The starting design is a 68-residue minibinder set against a bacterial DUF4304 domain-containing protein.

Target sequence: MNSLLEKIHAEYKVLYENGFKDAAFENNGSLFSSVNCINQKTGFIFNFTVEKGMLSISLSTEDILTDKSINKYDKYFDVFYLVKLLNPSINFNEITPSIYSSFIHDNFNKLLLLFDKKNICKTIKEVNEISKKYNKLRWK

Starting design: MATIDLTPEDIMKLIEEALSKPENPEVRLRSKKGKYVYTVRLSKSMAFQSAFRMVEFAIDELRRRERQ

Structure prediction before any mutation:
Amino acid sequence: MNSLLEKIHAEYKVLYENGFKDAAFENNGSLFSSVNCINQKTGFIFNFTVEKGMLSISLSTEDILTDKSINKYDKYFDVFYLVKLLNPSINFNEITPSIYSSFIHDNFNKLLLLFDKKNICKTIKEVNEISKKYNKLRWK
Amino acid sequence: MATIDLTPEDIMKLIEEALSKPENPEVRLRSKKGKYVYTVRLSKSMAFQSAFRMVEFAIDELRRRERQ
Repeated sequence: MNSLLEKIHAEYKVLYENGFKDAAFENNGSLFSSVNCINQKTGFIFNFTVEKGMLSISLSTEDILTDKSINKYDKYFDVFYLVKLLNPSINFNEITPSIYSSFIHDNFNKLLLLFDKKNICKTIKEVNEISKKYNKLRWK
Repeated sequence: MATIDLTPEDIMKLIEEALSKPENPEVRLRSKKGKYVYTVRLSKSMAFQSAFRMVEFAIDELRRRERQ
């Protein structure tokens, strides 16, 4: 609990500077923690999940979560793929949790724009294409 | 519990089943020869792609451990 929250507060200050607040804390054993950081005014959600020391960050909005036309598998967007989306020349093996805080800081406004209603269908399509490309490299 | 001879479709089904549980969603994996077990804990608020990559990491780790 405290370790993940302390990390988020120290390294992801841009969220709190932009009206996000911690919510929905989950803890399941000593090696699993999950926290949502939510901007209640805009409905934006950043989920931080650590499992056995591996950090994953997932983005969504209340509008996406409640939109029944959006497939349940497309409701959250992995920052791993968002890094690749906004930096197409980066190699997948260079995308590690160590770069997530600077990525989110440097691209905060771009990330929010990806989830506007006019952009969301394109964002879903592009992220799914990146995911398929990654999976082809892993599963041949 | 599933042995790690899994297709991507198998992994998707395992994640779906885990996330359908009311609490403590997890995917339990066993190495090919059965010596090692890895439990991947999930959050209902994480991207499906993240859960998939965590399962992929677990598979790689189980393979690595069995090679030793």

The binder's second strand runs alongside target E51 and K52, and the loop after it crosses the target's sheet. Its second helix lies against target D78, Y81 and R138, while its first helix reaches target Y73 and W139. Every structure and outcome here comes from a model, with nothing measured by experiment. Each variant changes the template, meaning the best design so far.

In the binder's second strand, Y38 rests against target K52, and in the following loop S43 hydrogen-bonds to target E26 and S34. Does the variant with Y38->F and S43->P bind less or more avidly than the template?

Prediction: Far less avidly. The model cannot place this binder reliably. Proline removes the serine hydroxyl and constrains the backbone, a plausible cause, though Y38->F may share the blame.

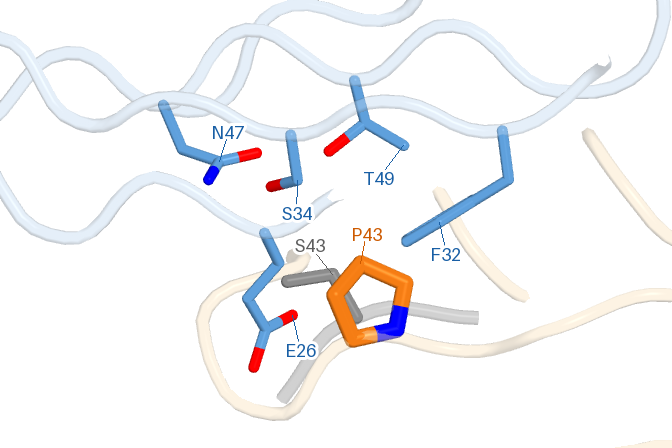
S43->P beside target E26, S34 and their neighbours, with the old side chain gray, the new one orange and target residues blue. The close-ups each come from a single predicted structure, whose polar contacts are dashed; the text counts only contacts that most of the models share.

Binder R53, in the second helix, forms a salt bridge with target D78 and leans on target F80, Y81 and Y134. True or false: R53->Y would boost affinity.

Prediction: False; affinity falls steeply. No dependable pose emerges. Tyrosine might seem suited to aromatic neighbours, but it cannot replace the positive charge, and its rigid ring may fit poorly.

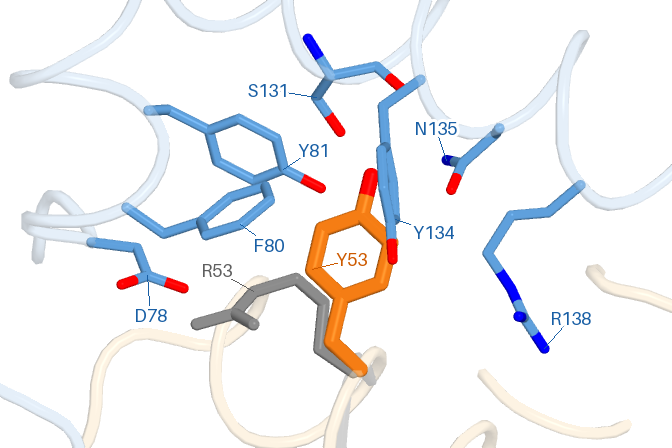
R53->Y laid onto the earlier design's pose, near target D78, F80, Y81 and Y134.

Farther along that helix, binder D60 forms a salt bridge with target R138. Suppose D60->E were introduced. What would happen to binding?

Prediction: Probably little change. The salt bridge persists, and binder F52 now touches target W139. The flexible arginine can presumably meet an acid of either length. The starting design remains the template.

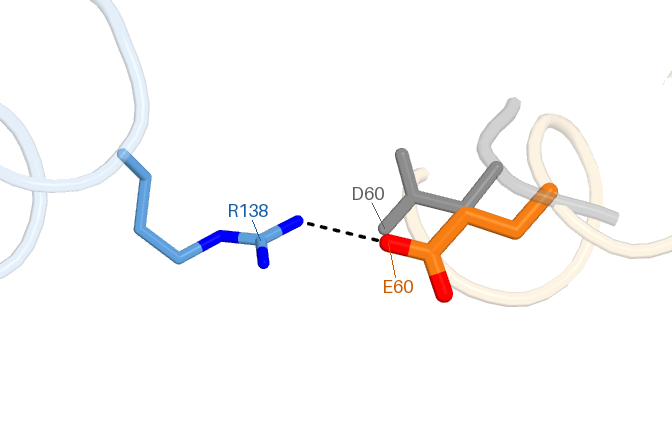
D60->E beside target R138.

Binder R30, in the first strand, has no lasting target contact, while F48, in the second helix, lies against target Y73. True or false: R30->V with F48->H changes binding very little.

Prediction: False; binding deteriorates. V30 stays clear of the target and H48 still meets target Y73. Binder F52 gains contact with target W139, and binder E56 a hydrogen bond to target Y134. These contacts do not explain the decline.

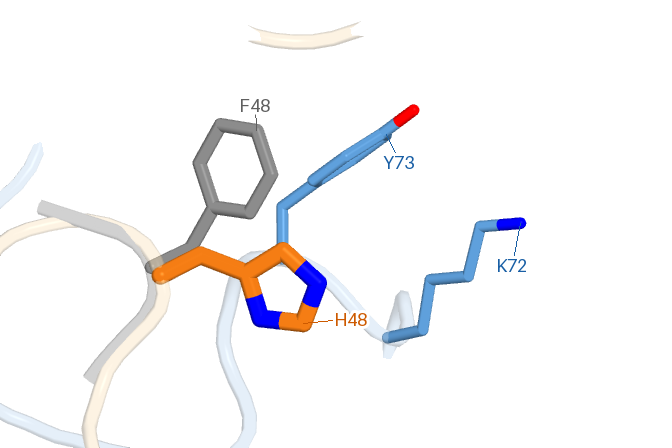
F48->H beside target K72 and Y73.

Binder A47, in the loop before the second helix, nestles against target Y76, F77 and D78, with its backbone hydrogen-bonded to target S58. Evaluate A47->V: better binder, worse binder, or equivalent?

Prediction: A much worse binder. Its placement becomes uncertain. The niche probably accommodates a methyl group but not a branched side chain.

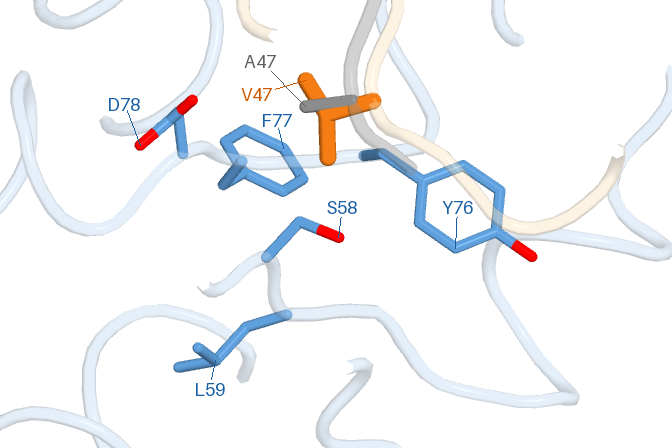
A47->V among target S58, Y76, F77 and D78.

Binder M54, in the second helix, touches target E51. Does the M54->L variant bind less or more avidly than the template?

Prediction: More avidly. Leucine keeps that contact and also reaches the target's own M54, while binder F52 meets target W139. A branched, less flexible hydrophobic side chain likely fills this spot more snugly. This variant becomes the template.

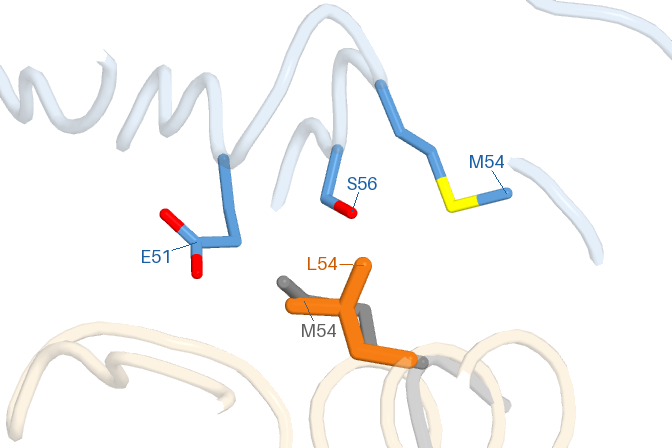
Binder M54->L near target E51, M54 and S56.

Back at the start of that helix, binder F48 rests on target Y73. True or false: F48->R would boost affinity.

Prediction: False; affinity stays about level. Arginine also lies against the tyrosine, so a ring seems unnecessary here. Elsewhere, binder R63 no longer sits near the similarly charged target R138. The template keeps F48.

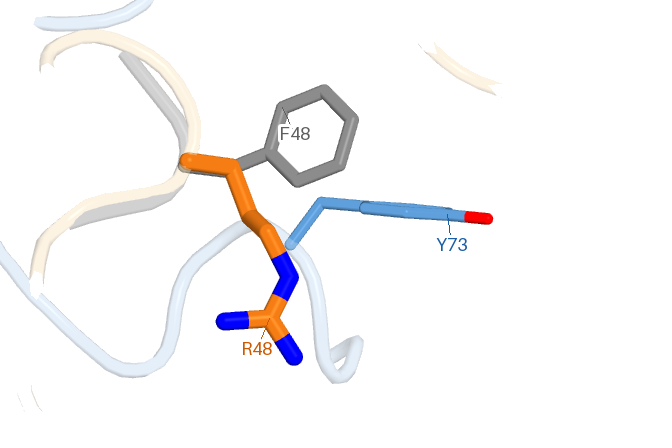
F48->R beside target Y73.

The template's L54 contacts target E51 and M54. Suppose L54->D were introduced. What would happen to binding?

Prediction: It would probably weaken. The binder adopts a different pose, with D54 hydrogen-bonded to target N135 and salt-bridged to target R138. A short acid is likely unwelcome between a glutamate and a methionine, and its new polar partners apparently do not compensate.

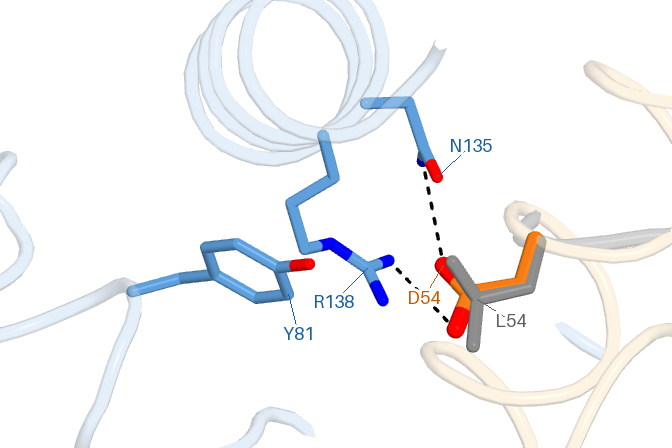
L54->D with the old binder laid onto the new pose, near target Y81, N135 and R138.

In the binder's second helix, F48 touches target Y73 and Q49 touches target Y81. True or false: F48->L with Q49->R changes binding very little.

Prediction: False; binding deteriorates sharply. The model finds no convincing arrangement. Leucine may cover the tyrosine poorly, or the longer, charged arginine may crowd the interface; this variant cannot distinguish the two.

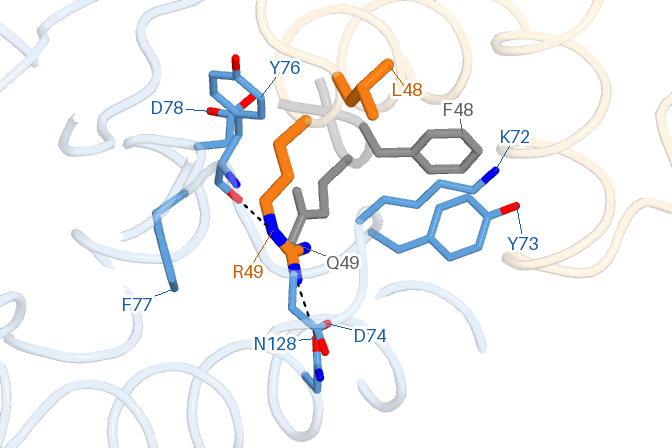
F48->L and Q49->R near target Y73, Y76, F77 and D78.

Binder F52, midway along the second helix, touches target W139. Evaluate F52->I: better binder, worse binder, or equivalent?

Prediction: Roughly equivalent. Isoleucine makes no persistent target contact, while binder E56 gains a salt bridge to target R138. The ring's contact is either minor or offset by that gain. The template keeps F52.

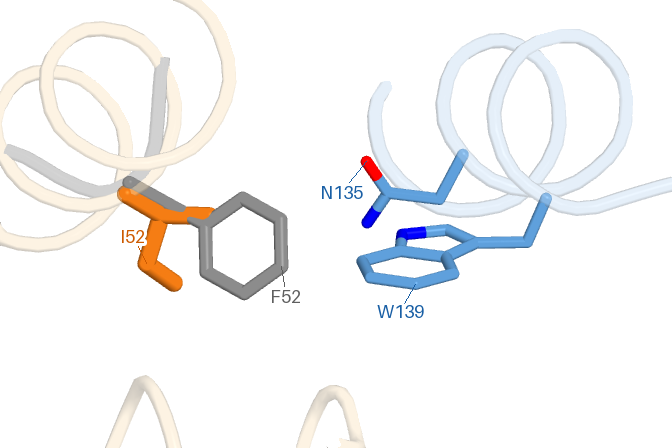
F52->I near target N135 and W139.

Binder loop residues N24 and L42 only graze target N28 and F32, respectively. Does the variant with N24->R and L42->I bind less or more avidly than the template?

Prediction: Less avidly. R24 holds no lasting contact, I42 still brushes target F32, and binder S43 loses its hydrogen bond to target S34. Isoleucine's branch near the backbone may disturb its neighbour, but either change could be responsible.

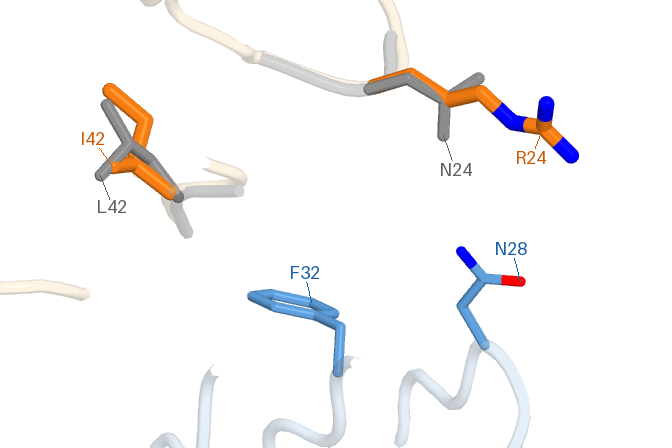
N24->R and L42->I near target N28 and F32.

In the binder's second strand, T39 makes a backbone hydrogen bond to target K52. In its second helix, E56 lies against target R138 and W139, hydrogen-bonding to the latter. True or false: T39->Y with E56->Q would boost affinity.

Prediction: False; affinity stays about level. Y39 keeps the backbone bond, which needs no particular side chain. Q56 retains contact with target R138 but leaves W139, at little apparent cost unless the changes offset each other. Neither is carried forward.

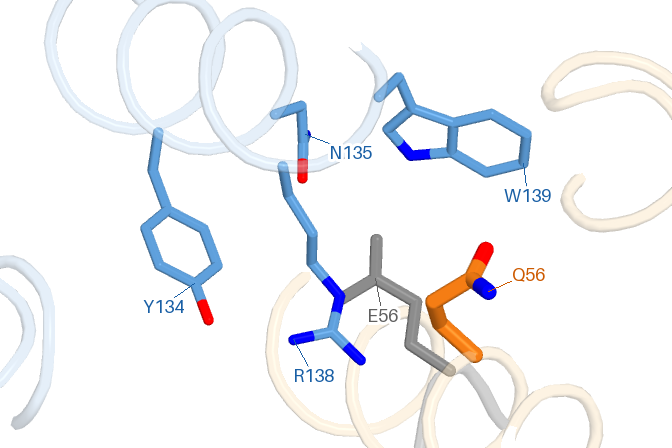
E56->Q near target Y134, N135, R138 and W139.

Binder V40, in the second strand, just brushes target E51, and F57, in the second helix, rests against target M54. Suppose V40->P and F57->Y were introduced. What would happen to binding?

Prediction: It would probably weaken greatly. No trustworthy complex results. Proline lacks the backbone NH that strands use for pairing and may distort this one, although tyrosine's hydroxyl could also sit badly in a hydrophobic spot.

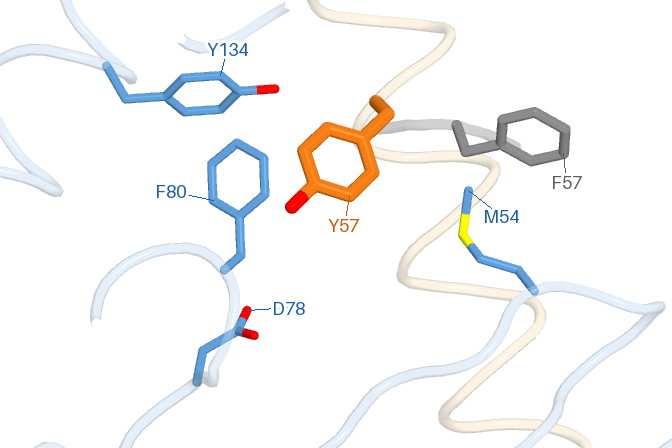
F57->Y laid onto the earlier design's pose, near target M54, D78, F80 and Y134.

Binder T3, in the opening loop, makes no consistent target contact, while D60, in the second helix, pairs with target R138. True or false: T3->Y with D60->F changes binding very little.

Prediction: False; binding improves. Y3 stays off the target, and F60 settles against target R138 and W139. Binder E56 gains a salt bridge to that arginine, binder R63 is no longer close to it, and binder F52 loses contact with the tryptophan. A ring plausibly suits both flat target groups, though the gain belongs to the two changes together. Both enter the template.

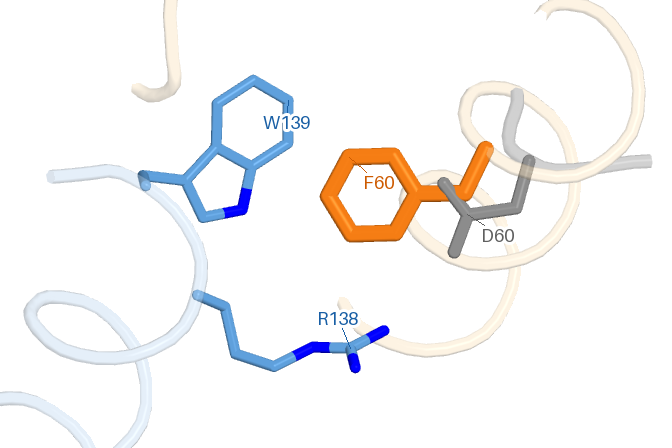
D60->F beside target R138 and W139.

In this template, which carries Y3, L54 and F60, binder F48 still rests on target Y73. Evaluate F48->R here: better binder, worse binder, or equivalent?

Prediction: A better binder. R48 lies against target Y73, while binder E16 loses its hydrogen bond to that residue. Arginine can stack on an aromatic ring, but it made this contact earlier without benefit, so the contacts leave the gain unexplained. The effect may depend on the other changes now present. R48 joins the template.

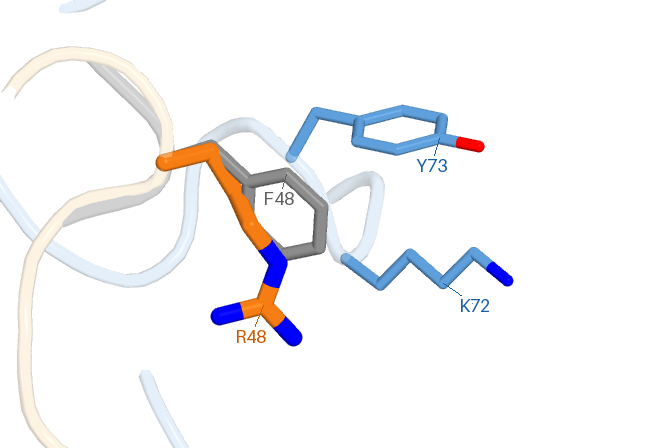
F48->R beside target K72 and Y73.

Binder F60, late in the second helix, sits against target R138 and W139. Does the F60->Y variant bind less or more avidly than the template?

Prediction: Less avidly. Y60 keeps no stable target contact. Binder I59 also leaves target W139, binder N24 leaves target N28, and binder S43 loses its hydrogen bond to target E26. The added hydroxyl may prevent the ring from seating as phenylalanine does. The template keeps F60.

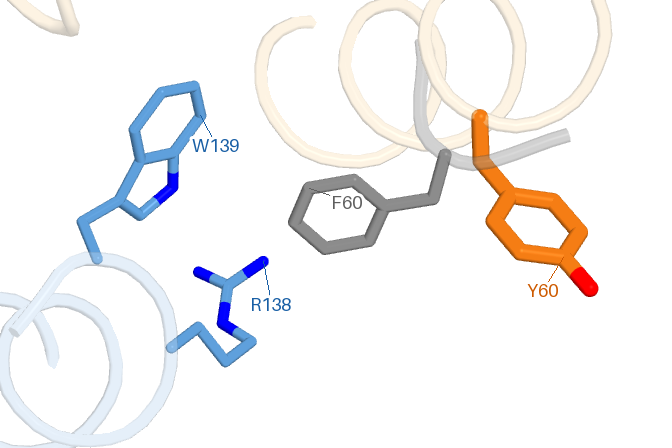
F60->Y near target R138 and W139.

The best design overall carries T3->Y, F48->R, M54->L and D60->F. It is predicted to bind far better than the starting design, with a confidently modelled interface.

Final design: MAYIDLTPEDIMKLIEEALSKPENPEVRLRSKKGKYVYTVRLSKSMARQSAFRLVEFAIFELRRRERQ

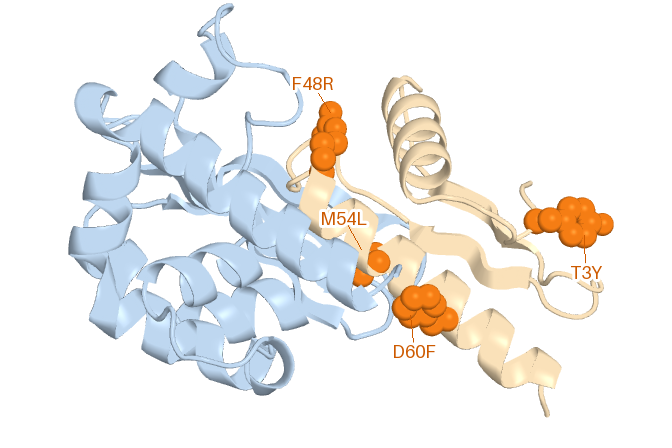
The whole final complex, with the target pale blue, the binder pale orange and side chains that differ from the start as orange spheres.

Against this target, the predictions favor a tiny side chain at binder position 47, tucked against target Y76, F77 and D78, and arginine at binder position 53, paired with target D78. They favor leucine at binder position 54, against target E51 and M54. Phenylalanine at binder position 60 suits target R138 and W139, a patch also covered by binder E56. At binder position 48, arginine matches or betters phenylalanine against target Y73, depending on the template.

The modelled interface also holds backbone hydrogen bonds from binder T39 and R41 to target K52 and E51, and hydrogen bonds from binder S43 to target E26 and S34. Binder positions 39, 52 and 56 appear more forgiving. The predictions argue against valine at 47, tyrosine at 53 or 60, and aspartate at 54. Proline at 40 or 43 also looks risky, although each appears only alongside another change.